A tyrosine on a strand, with acidic side chains to one side and a hydrophobic patch to the other, is the landmark of this site on an ATP-binding protein from Micrococcales. The binder is an antibody Fv, with its heavy chain (HC) and light chain (LC) each numbered sequentially. Every structure and every effect on binding described here is computed, not measured.

Target sequence: MEIRIGIKHSPRELAFDTDSSAAEVRGVVEEAVSNGAALITLSDVKGHQYLVHTDAILYVELGGEGGRKVGFIS

Starting design: VH: EVQLVQSGAEVKKPGESLKISCQAFGYSDDELLIEWIRQMPGQGLEWIGLIIEVNSRINYNENFKGQATLSADKSSSTAYLQWSSLKASDTAMYFCARPDLNGPLRSVAPYWGQGTMVTVSS VL: DVVMTQTPLSLPVTPGEPASISCTSGQSLLTSYGVNLLHWYLQKPGQSPKLLIYKASNRFSGVPDRFSGSGSGTDFTLKISRVEAEDVGVYFCSQTYELPRTFGQGTKLEIK

Predicted complex (target, then binder):
Amino acid sequence: MEIRIGIKHSPRELAFDTDSSAAEVRGVVEEAVSNGAALITLSDVKGHQYLVHTDAILYVELGGEGGRKVGFIS
Amino acid sequence: EVQLVQSGAEVKKPGESLKISCQAFGYSDDELLIEWIRQMPGQGLEWIGLIIEVNSRINYNENFKGQATLSADKSSSTAYLQWSSLKASDTAMYFCARPDLNGPLRSVAPYWGQGTMVTVSS
Amino acid sequence: DVVMTQTPLSLPVTPGEPASISCTSGQSLLTSYGVNLLHWYLQKPGQSPKLLIYKASNRFSGVPDRFSGSGSGTDFTLKISRVEAEDVGVYFCSQTYELPRTFGQGTKLEIK
């Protein structure tokens, strides 16, 4: 599944493929935002880790072009 | 405080184009993210799409692709909705809205612009 | 697209009496962390919609405590404990679980 993340002050999205389900990724990101965690860690299919500052996130898009778009994070 | 101000009402003929504006005040100019919603007279609400200026991301409701065009100008903190080849059935109040980008309201739009009435008649 | 269905569509109420509005979604709006991405707006005559309740049950700032929201998953309710004249307008439920954002048809609340 492709993940796209809009980042404050960045003209580029962060994009990568993950083995995680849309529900798993949504849960990780939304829980971190709700709990005020400083960082979110996500992994791609190759094992690369992406550390994203929680308050820098504008949106997370799950499923990419070929899948269903899920809403923006609260 | 935080406010969205829309351009004034317009009267159009079928086949004409439309460009209406939504200017944000009291928001950070770094993050211009605007959603558009319309309401036909006596009807419910239809989401048109959203634009995120910083990375030029646009999401359209599939029902309005090919008709609606969203754009934004960071320097004036203004988003635009353009509509090509208007029909009488496009007569509606057009609203802009902005999600709160912080706190528990992220993804929810607590305040909307005042609306722009667009009347399309022959 | 997530279909949102409201009942009733017309709600005449005597001042001082309670009112209840139902909203049903075509799919669950409950996230894996236990939050429902369902919101309620009021559009007073001649005005733009204004947020009343966010995330099923949280009152927005300045909203009187006679307004309450409840429900989870696919079934949600907005309640007004004692209707006042200023509550007249059209009530919409809205989902932000996925794009496109969708709204219920609206419930027009009127004073009898």

That landmark is the target's Tyr59. In the starting model, CDR-H2 lies over it and the neighbouring Glu13 and Glu61, while CDR-H1 and CDR-H3 reach the target's Lys8 loop and Leu58. The LC meets the target helix running from Ala23 to Ser34. Each step mutates the working design, meaning the best so far, and is compared with it. Binder residues carry an HC or LC label; unlabelled ones belong to the target.

## Step 1: HC 52

With arginine in place of HC Ile52, in CDR-H2, predicted affinity falls. The isoleucine rests against Tyr59, and a long, charged side chain may suit that nonpolar contact poorly. The variant cannot be placed reliably on the target, so this is only an inference. The starting design stays.

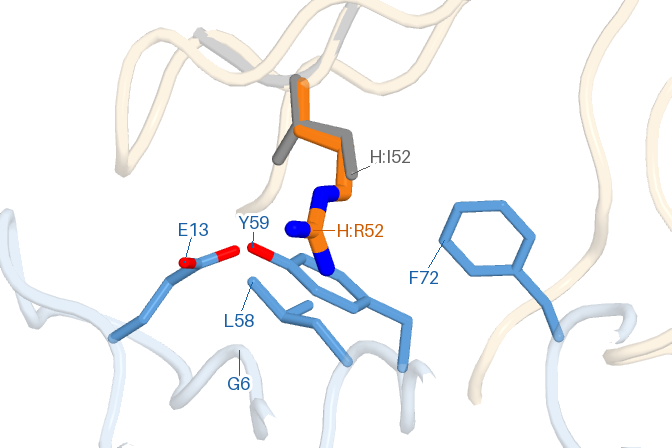
Arginine (orange) in place of HC Ile52 (gray), laid onto the earlier design's pose, with the target's Leu58, Tyr59 and Phe72 in blue. Each close-up shows one of several predicted models, with close polar atoms joined by dashes; some don't hold up in repeat predictions, and the text doesn't count them.

## Step 2: HC 30 and 106, LC 99

Asparagine in place of HC Asp30, leucine in place of HC Arg106 and asparagine in place of LC Leu99 leave computed binding about level. In CDR-H3, the arginine touches Val33 and Ser74 and hydrogen-bonds to the Ile57 backbone; the leucine settles against Phe72 instead. In CDR-L3, the asparagine gives up a Phe72 contact, while its counterpart in CDR-H1 only grazes His9. Gains and losses may cancel, and nothing is kept.

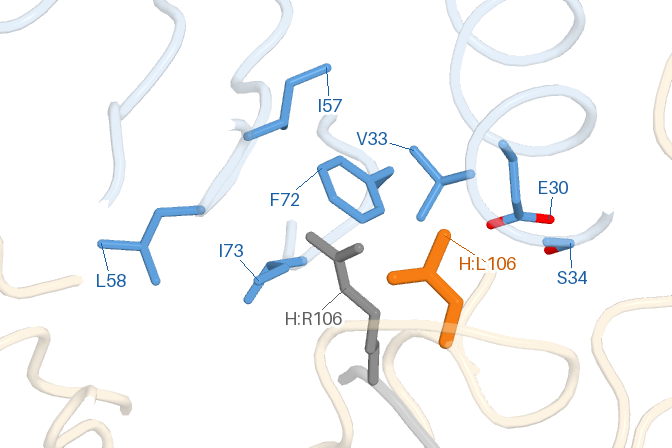
Leucine in place of HC Arg106, with the target's Val33, Ile57 and Phe72.

## Step 3: HC 50 and 57

Predicted affinity falls with phenylalanine in place of HC Leu50 and proline in place of HC Arg57, both in CDR-H2. The leucine only brushes Phe72, but the arginine lies against Tyr59 and forms salt bridges with Glu13 and Glu61, which proline cannot do. With no dependable model of the complex, the cause stays uncertain. Both are dropped.

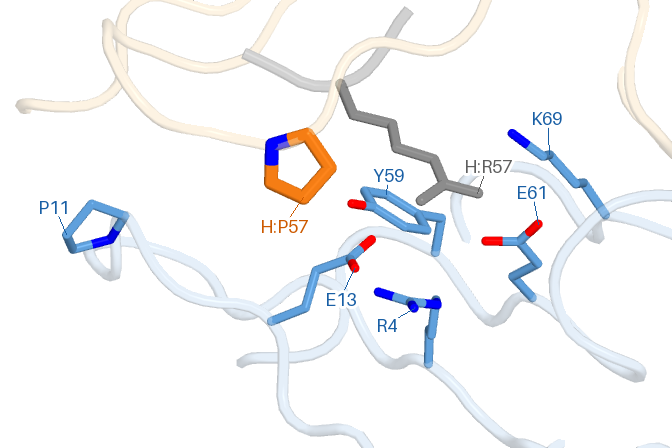
Proline in place of HC Arg57, with the target's Glu13, Tyr59 and Glu61.

## Step 4: HC 57 and 106

Lysine in place of HC Arg57 and tryptophan in place of HC Arg106 make computed binding go up. The lysine keeps the salt bridges and the Tyr59 contact, reaches Glu65 too, and avoids the arginine's close approach to the like-charged Arg4. The tryptophan spreads over Val29, Val33, Ile73 and Ser74, a largely nonpolar surface suited to a broad ring. Either mutation could be responsible, and both enter the working design.

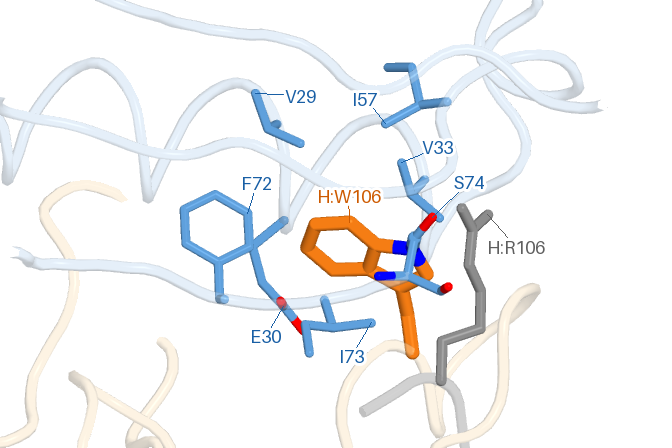
Tryptophan in place of HC Arg106, with the target's Val29, Val33, Ile73 and Ser74.

## Step 5: HC 33

Isoleucine in place of HC Leu33, in CDR-H1, leaves predicted affinity essentially unchanged. The leucine sits against Leu58 and the isoleucine hardly reaches it, suggesting that this contact contributes little. Leucine stays.

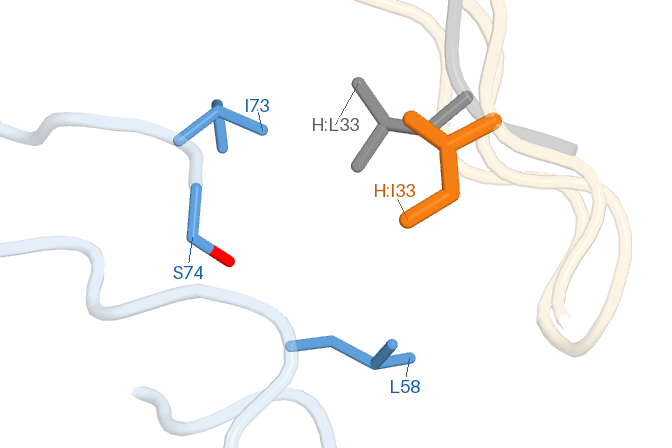
Isoleucine in place of HC Leu33, beside the target's Leu58.

## Step 6: HC 52, LC 97 and 99

With proline in place of HC Ile52, phenylalanine in place of LC Tyr97 and glycine in place of LC Leu99, computed binding goes down sharply. The isoleucine covers Leu58 and Tyr59, the CDR-L3 tyrosine lies along Arg26 and hydrogen-bonds to it, and the leucine is marginal here. Proline and glycine could also disturb the shape of their loops. No trustworthy pose emerges to tell these possibilities apart, and all are discarded.

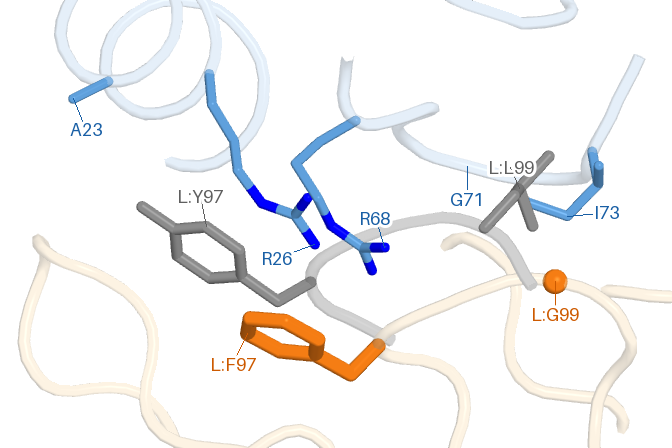
Phenylalanine in place of LC Tyr97 and glycine in place of LC Leu99, with the target's Arg26, Gly71 and Ile73.

## Step 7: HC 29

Serine in place of HC Asp29, in CDR-H1, makes no real difference to predicted affinity. The aspartate touches Lys8, whereas the serine finds no lasting partner, so the contact seems dispensable. The working design is unchanged.

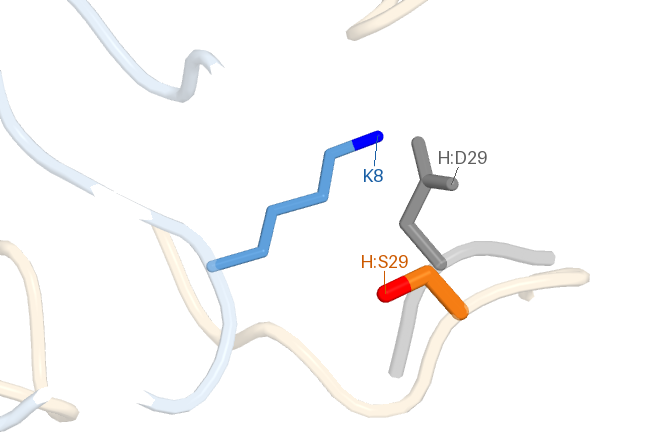
Serine in place of HC Asp29, near the target's Lys8.

## Step 8: HC 54 and 59

Computed binding holds steady with glutamine in place of both HC Val54 and HC Asn59, in CDR-H2. The valine leans on His9 and Ser10; its replacement hydrogen-bonds to the backbone of Ile7, His9 and Ser10. HC Gln59 bonds to Glu61, which the asparagine only skims, and touches Phe72. These bonds may merely replace ones made with water. Neither mutation is retained.

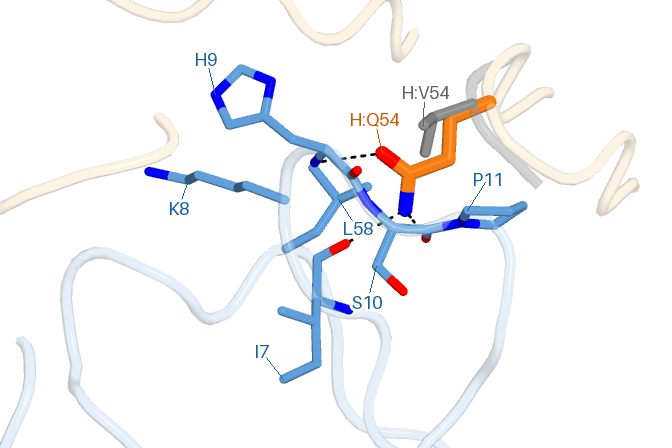
Glutamine in place of HC Val54, with the target's Ile7, His9 and Ser10.

## Step 9: LC 32

With leucine in place of LC Ser32, in CDR-L1, predicted affinity rises substantially. The serine hydrogen-bonds to the Ala23 backbone; the leucine instead nestles against Ala23 and Glu24. LC Val35 also gains contact with Glu30, and HC Trp106 with Ile57. Covering this end of the helix with a nonpolar side chain appears to be worth more than the hydrogen bond. The leucine is carried forward.

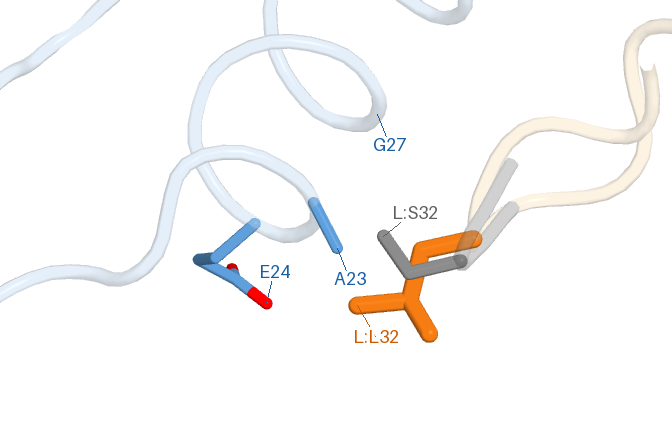
Leucine in place of LC Ser32, with the target's Ala23, Glu24 and Gly27.

## Step 10: HC 99, LC 97

Glutamine in place of both HC Pro99 and LC Tyr97 sends computed binding down. In CDR-H3, the glutamine hydrogen-bonds to Ser74, where the proline has no steady contact. LC Gln97 still touches Arg26 but loses the backbone hydrogen bond to it. That loss, or a looser CDR-H3 without its proline, may outweigh the gain. Both are set aside.

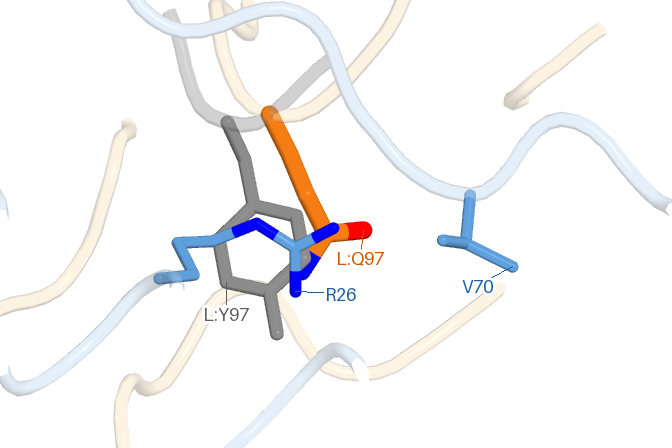
Glutamine in place of LC Tyr97, beside the target's Arg26.

## Step 11: HC 55, LC 33 and 35

Predicted affinity falls steeply with isoleucine in place of HC Asn55, threonine in place of LC Tyr33 and leucine in place of LC Val35. The CDR-H2 isoleucine lies along Pro11, Arg12 and Glu13 but cannot keep the asparagine's hydrogen bond to Tyr59. In CDR-L1, the threonine bonds to the Gly27 backbone yet loses the tyrosine's reach to Glu24 and Val28, while the leucine meets Glu30 as the valine does. The lost bonds and helix coverage are plausible causes, and none of the mutations is kept.

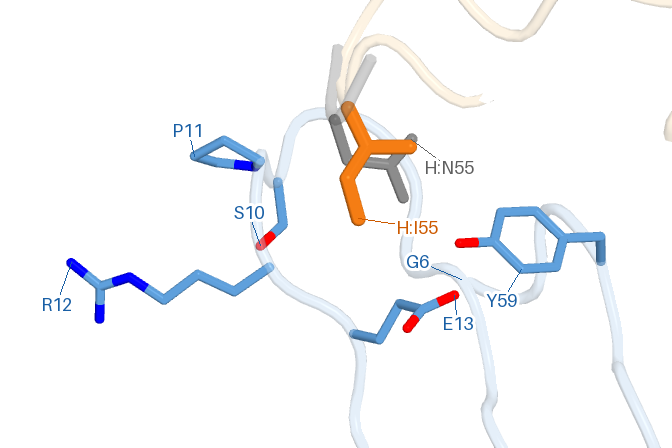
Isoleucine in place of HC Asn55, with the target's Pro11, Arg12, Glu13 and Tyr59.

## Step 12: LC 98

Tyrosine in place of LC Glu98, in CDR-L3, makes computed binding go down. The glutamate skims Gly71 and Phe72, and the tyrosine skims Arg26 and Val70, which explains little. Contacts of HC Asp29 with Lys8 and LC Val35 with Glu30 disappear, so the effect may be indirect. Glutamate stays.

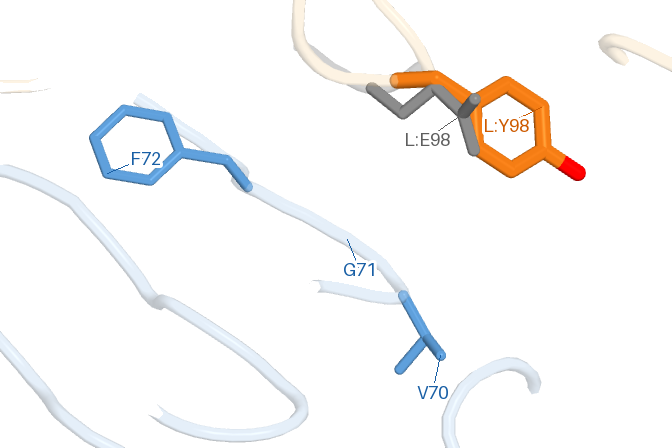
Tyrosine in place of LC Glu98, with the target's Val70, Gly71 and Phe72.

## Step 13: HC 57 and 59, LC 37

With serine in place of HC Lys57, arginine in place of HC Asn59 and serine in place of LC Leu37, predicted affinity falls a long way. HC Ser57 hydrogen-bonds to Tyr59, and the new arginine takes over the salt bridges to Glu13 and Glu61. In CDR-L1, the serine all but loses the leucine's contact with Glu30, and LC Val35 and LC Lys55 let go of Glu30 too. Keeping a positive charge by the acidic pair does not rescue this combination, which is dropped.

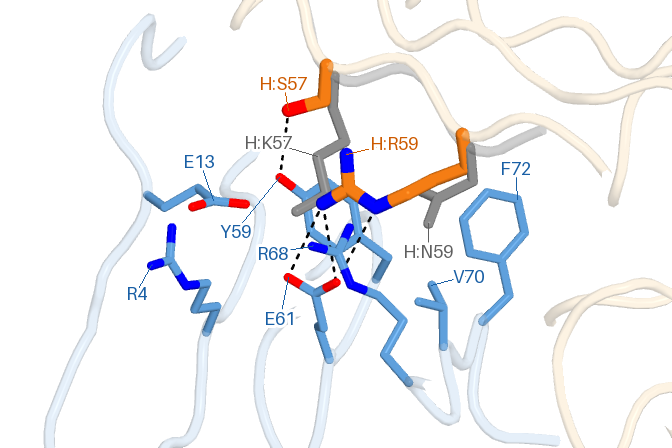
Serine in place of HC Lys57 and arginine in place of HC Asn59, with the target's Glu13, Tyr59 and Glu61.

## Step 14: HC 57

Computed binding goes down with isoleucine in place of HC Lys57. The Tyr59 contact survives, but the salt bridges to Glu13 and Glu61 vanish, and several contacts around Phe72 and Ser74 rearrange. Because this mutation comes alone, it is the clearest sign that the position needs its positive charge. Lysine remains.

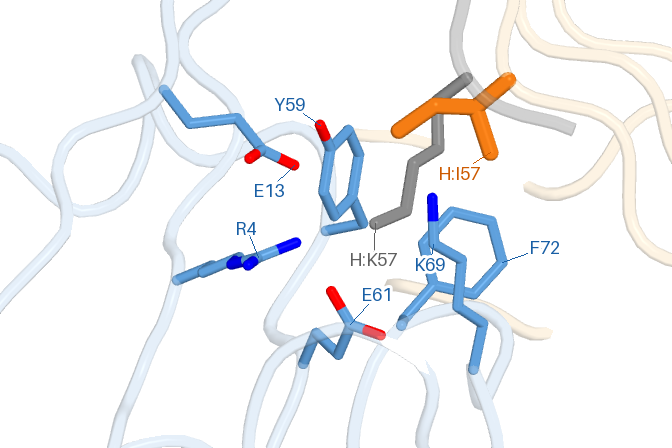
Isoleucine in place of HC Lys57, with the target's Glu13, Tyr59 and Glu61.

## Step 15: HC 101 and 104, LC 30

With valine in place of HC Leu101, aspartate in place of HC Pro104 and valine in place of LC Leu30, predicted affinity rises. In CDR-H3, the leucine only grazes Lys8, Ile57 and Leu58, whereas the valine fits against Lys8 and Leu58 and hydrogen-bonds to Lys8 through its own backbone. HC Trp106 reaches Leu58 as well. Position 104 stays at the fringe of Val33 and Ser34, and LC 30, in CDR-L1, has no steady contact either way. A closer-seated CDR-H3 is a plausible explanation, though no mutation is isolated. All three join the working design.

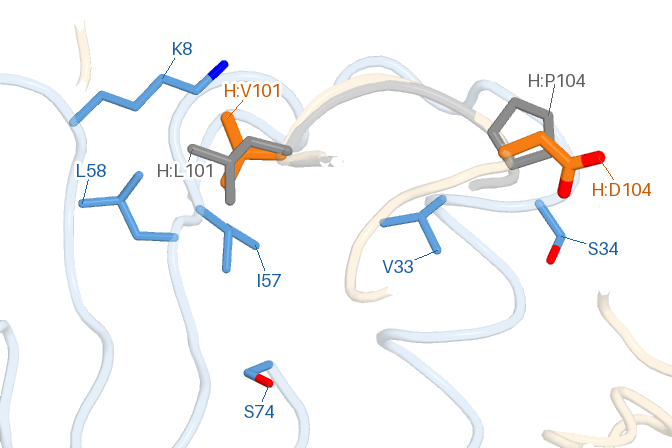
Valine in place of HC Leu101 and aspartate in place of HC Pro104, with the target's Lys8, Val33, Ser34 and Leu58.

## Step 16: LC 32 and 97

Phenylalanine in place of LC Leu32 and glutamine in place of LC Tyr97 bring computed binding far down. The phenylalanine only brushes Ala23 and Glu24, so being hydrophobic seems insufficient without the right shape. The glutamine again touches Arg26 without the tyrosine's hydrogen bonds. LC Thr31 also loses Arg26, and LC Tyr33 its bond to Glu24, suggesting a looser hold on the helix. Neither mutation is kept.

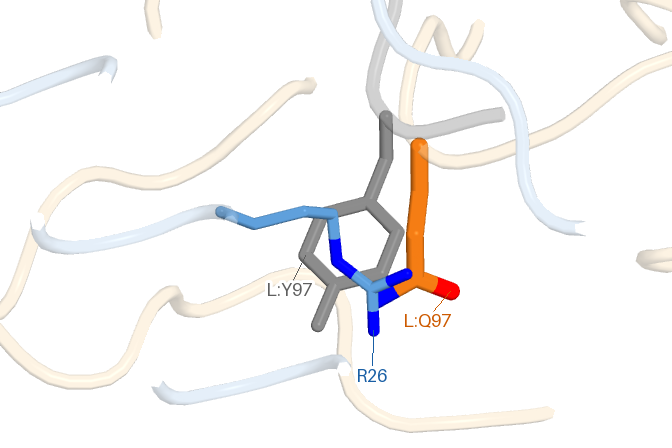
Glutamine in place of LC Tyr97, next to the target's Arg26.

## Step 17: HC 59 and 103, LC 33

With aspartate in place of both HC Asn59 and HC Gly103, and asparagine in place of LC Tyr33, predicted affinity falls markedly. HC Asp59 trades a Phe72 contact for a salt bridge to Lys69, but sits close to the like-charged Glu61. Position 103, in CDR-H3, remains barely in reach of Val33. LC Asn33 hydrogen-bonds to Glu31 and the Gly27 backbone while giving up Glu24 and Val28. Repulsion and lost helix coverage may both contribute, and the mutations are dropped.

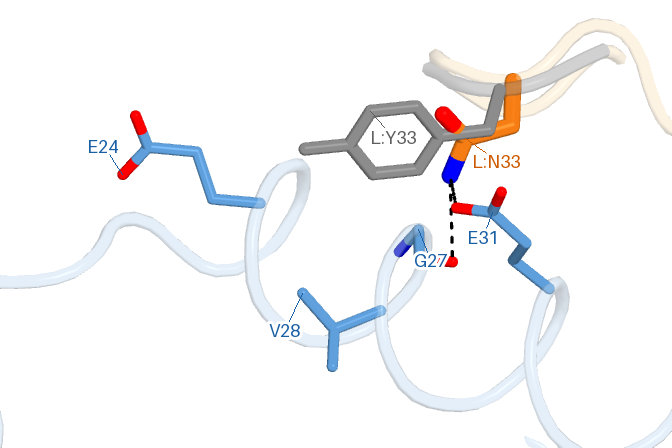
Asparagine in place of LC Tyr33, with the target's Glu24, Gly27, Val28 and Glu31.

## What the target favors

The best design overall comes from step 15. It carries HC Lys57, Val101, Asp104 and Trp106 with LC Val30 and Leu32. Its modelled interface is confident, and its predicted affinity is far above that of the start.

Final design: VH: EVQLVQSGAEVKKPGESLKISCQAFGYSDDELLIEWIRQMPGQGLEWIGLIIEVNSKINYNENFKGQATLSADKSSSTAYLQWSSLKASDTAMYFCARPDVNGDLWSVAPYWGQGTMVTVSS VL: DVVMTQTPLSLPVTPGEPASISCTSGQSLVTLYGVNLLHWYLQKPGQSPKLLIYKASNRFSGVPDRFSGSGSGTDFTLKISRVEAEDVGVYFCSQTYELPRTFGQGTKLEIK

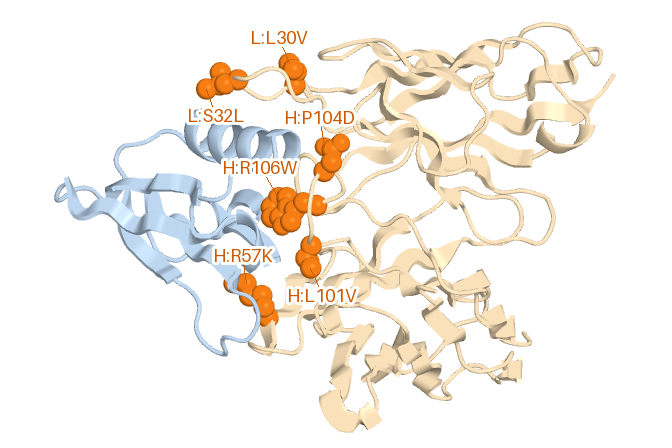
The whole final complex, with the target pale blue, the binder pale orange and the side chains that differ from the start as orange spheres.

On the helix, the predictions favor leucine at LC 32 against Ala23 and Glu24, the one gain traced to a single mutation. They also favor keeping tyrosine at LC 33, spanning Glu24 to Glu31, and at LC 97, against Arg26, although these were only changed alongside other positions.

Around Tyr59, they favor a positive side chain at HC 57 for Glu13 and Glu61, a nonpolar isoleucine at HC 52 and the hydrogen-bonding asparagine at HC 55. The hydrophobic patch of Val29, Val33, Leu58 and Ile73 suits a large aromatic at HC 106, with a compact valine at HC 101 against Lys8 and Leu58; both arrived with other mutations. HC Glu31 and HC Asn102 hydrogen-bond to the Lys8 loop in both the starting and final models but were never varied.

The predictions argue against arginine at HC 52, loss of charge at HC 57 and tyrosine at LC 98. Less directly, they discourage proline in CDR-H2, an acidic side chain beside Glu61, phenylalanine at LC 32 and smaller replacements for the LC tyrosines at 33 and 97. Extra hydrogen bonds alone are no reliable route to higher predicted affinity here; close fit and matched charge appear to count for more.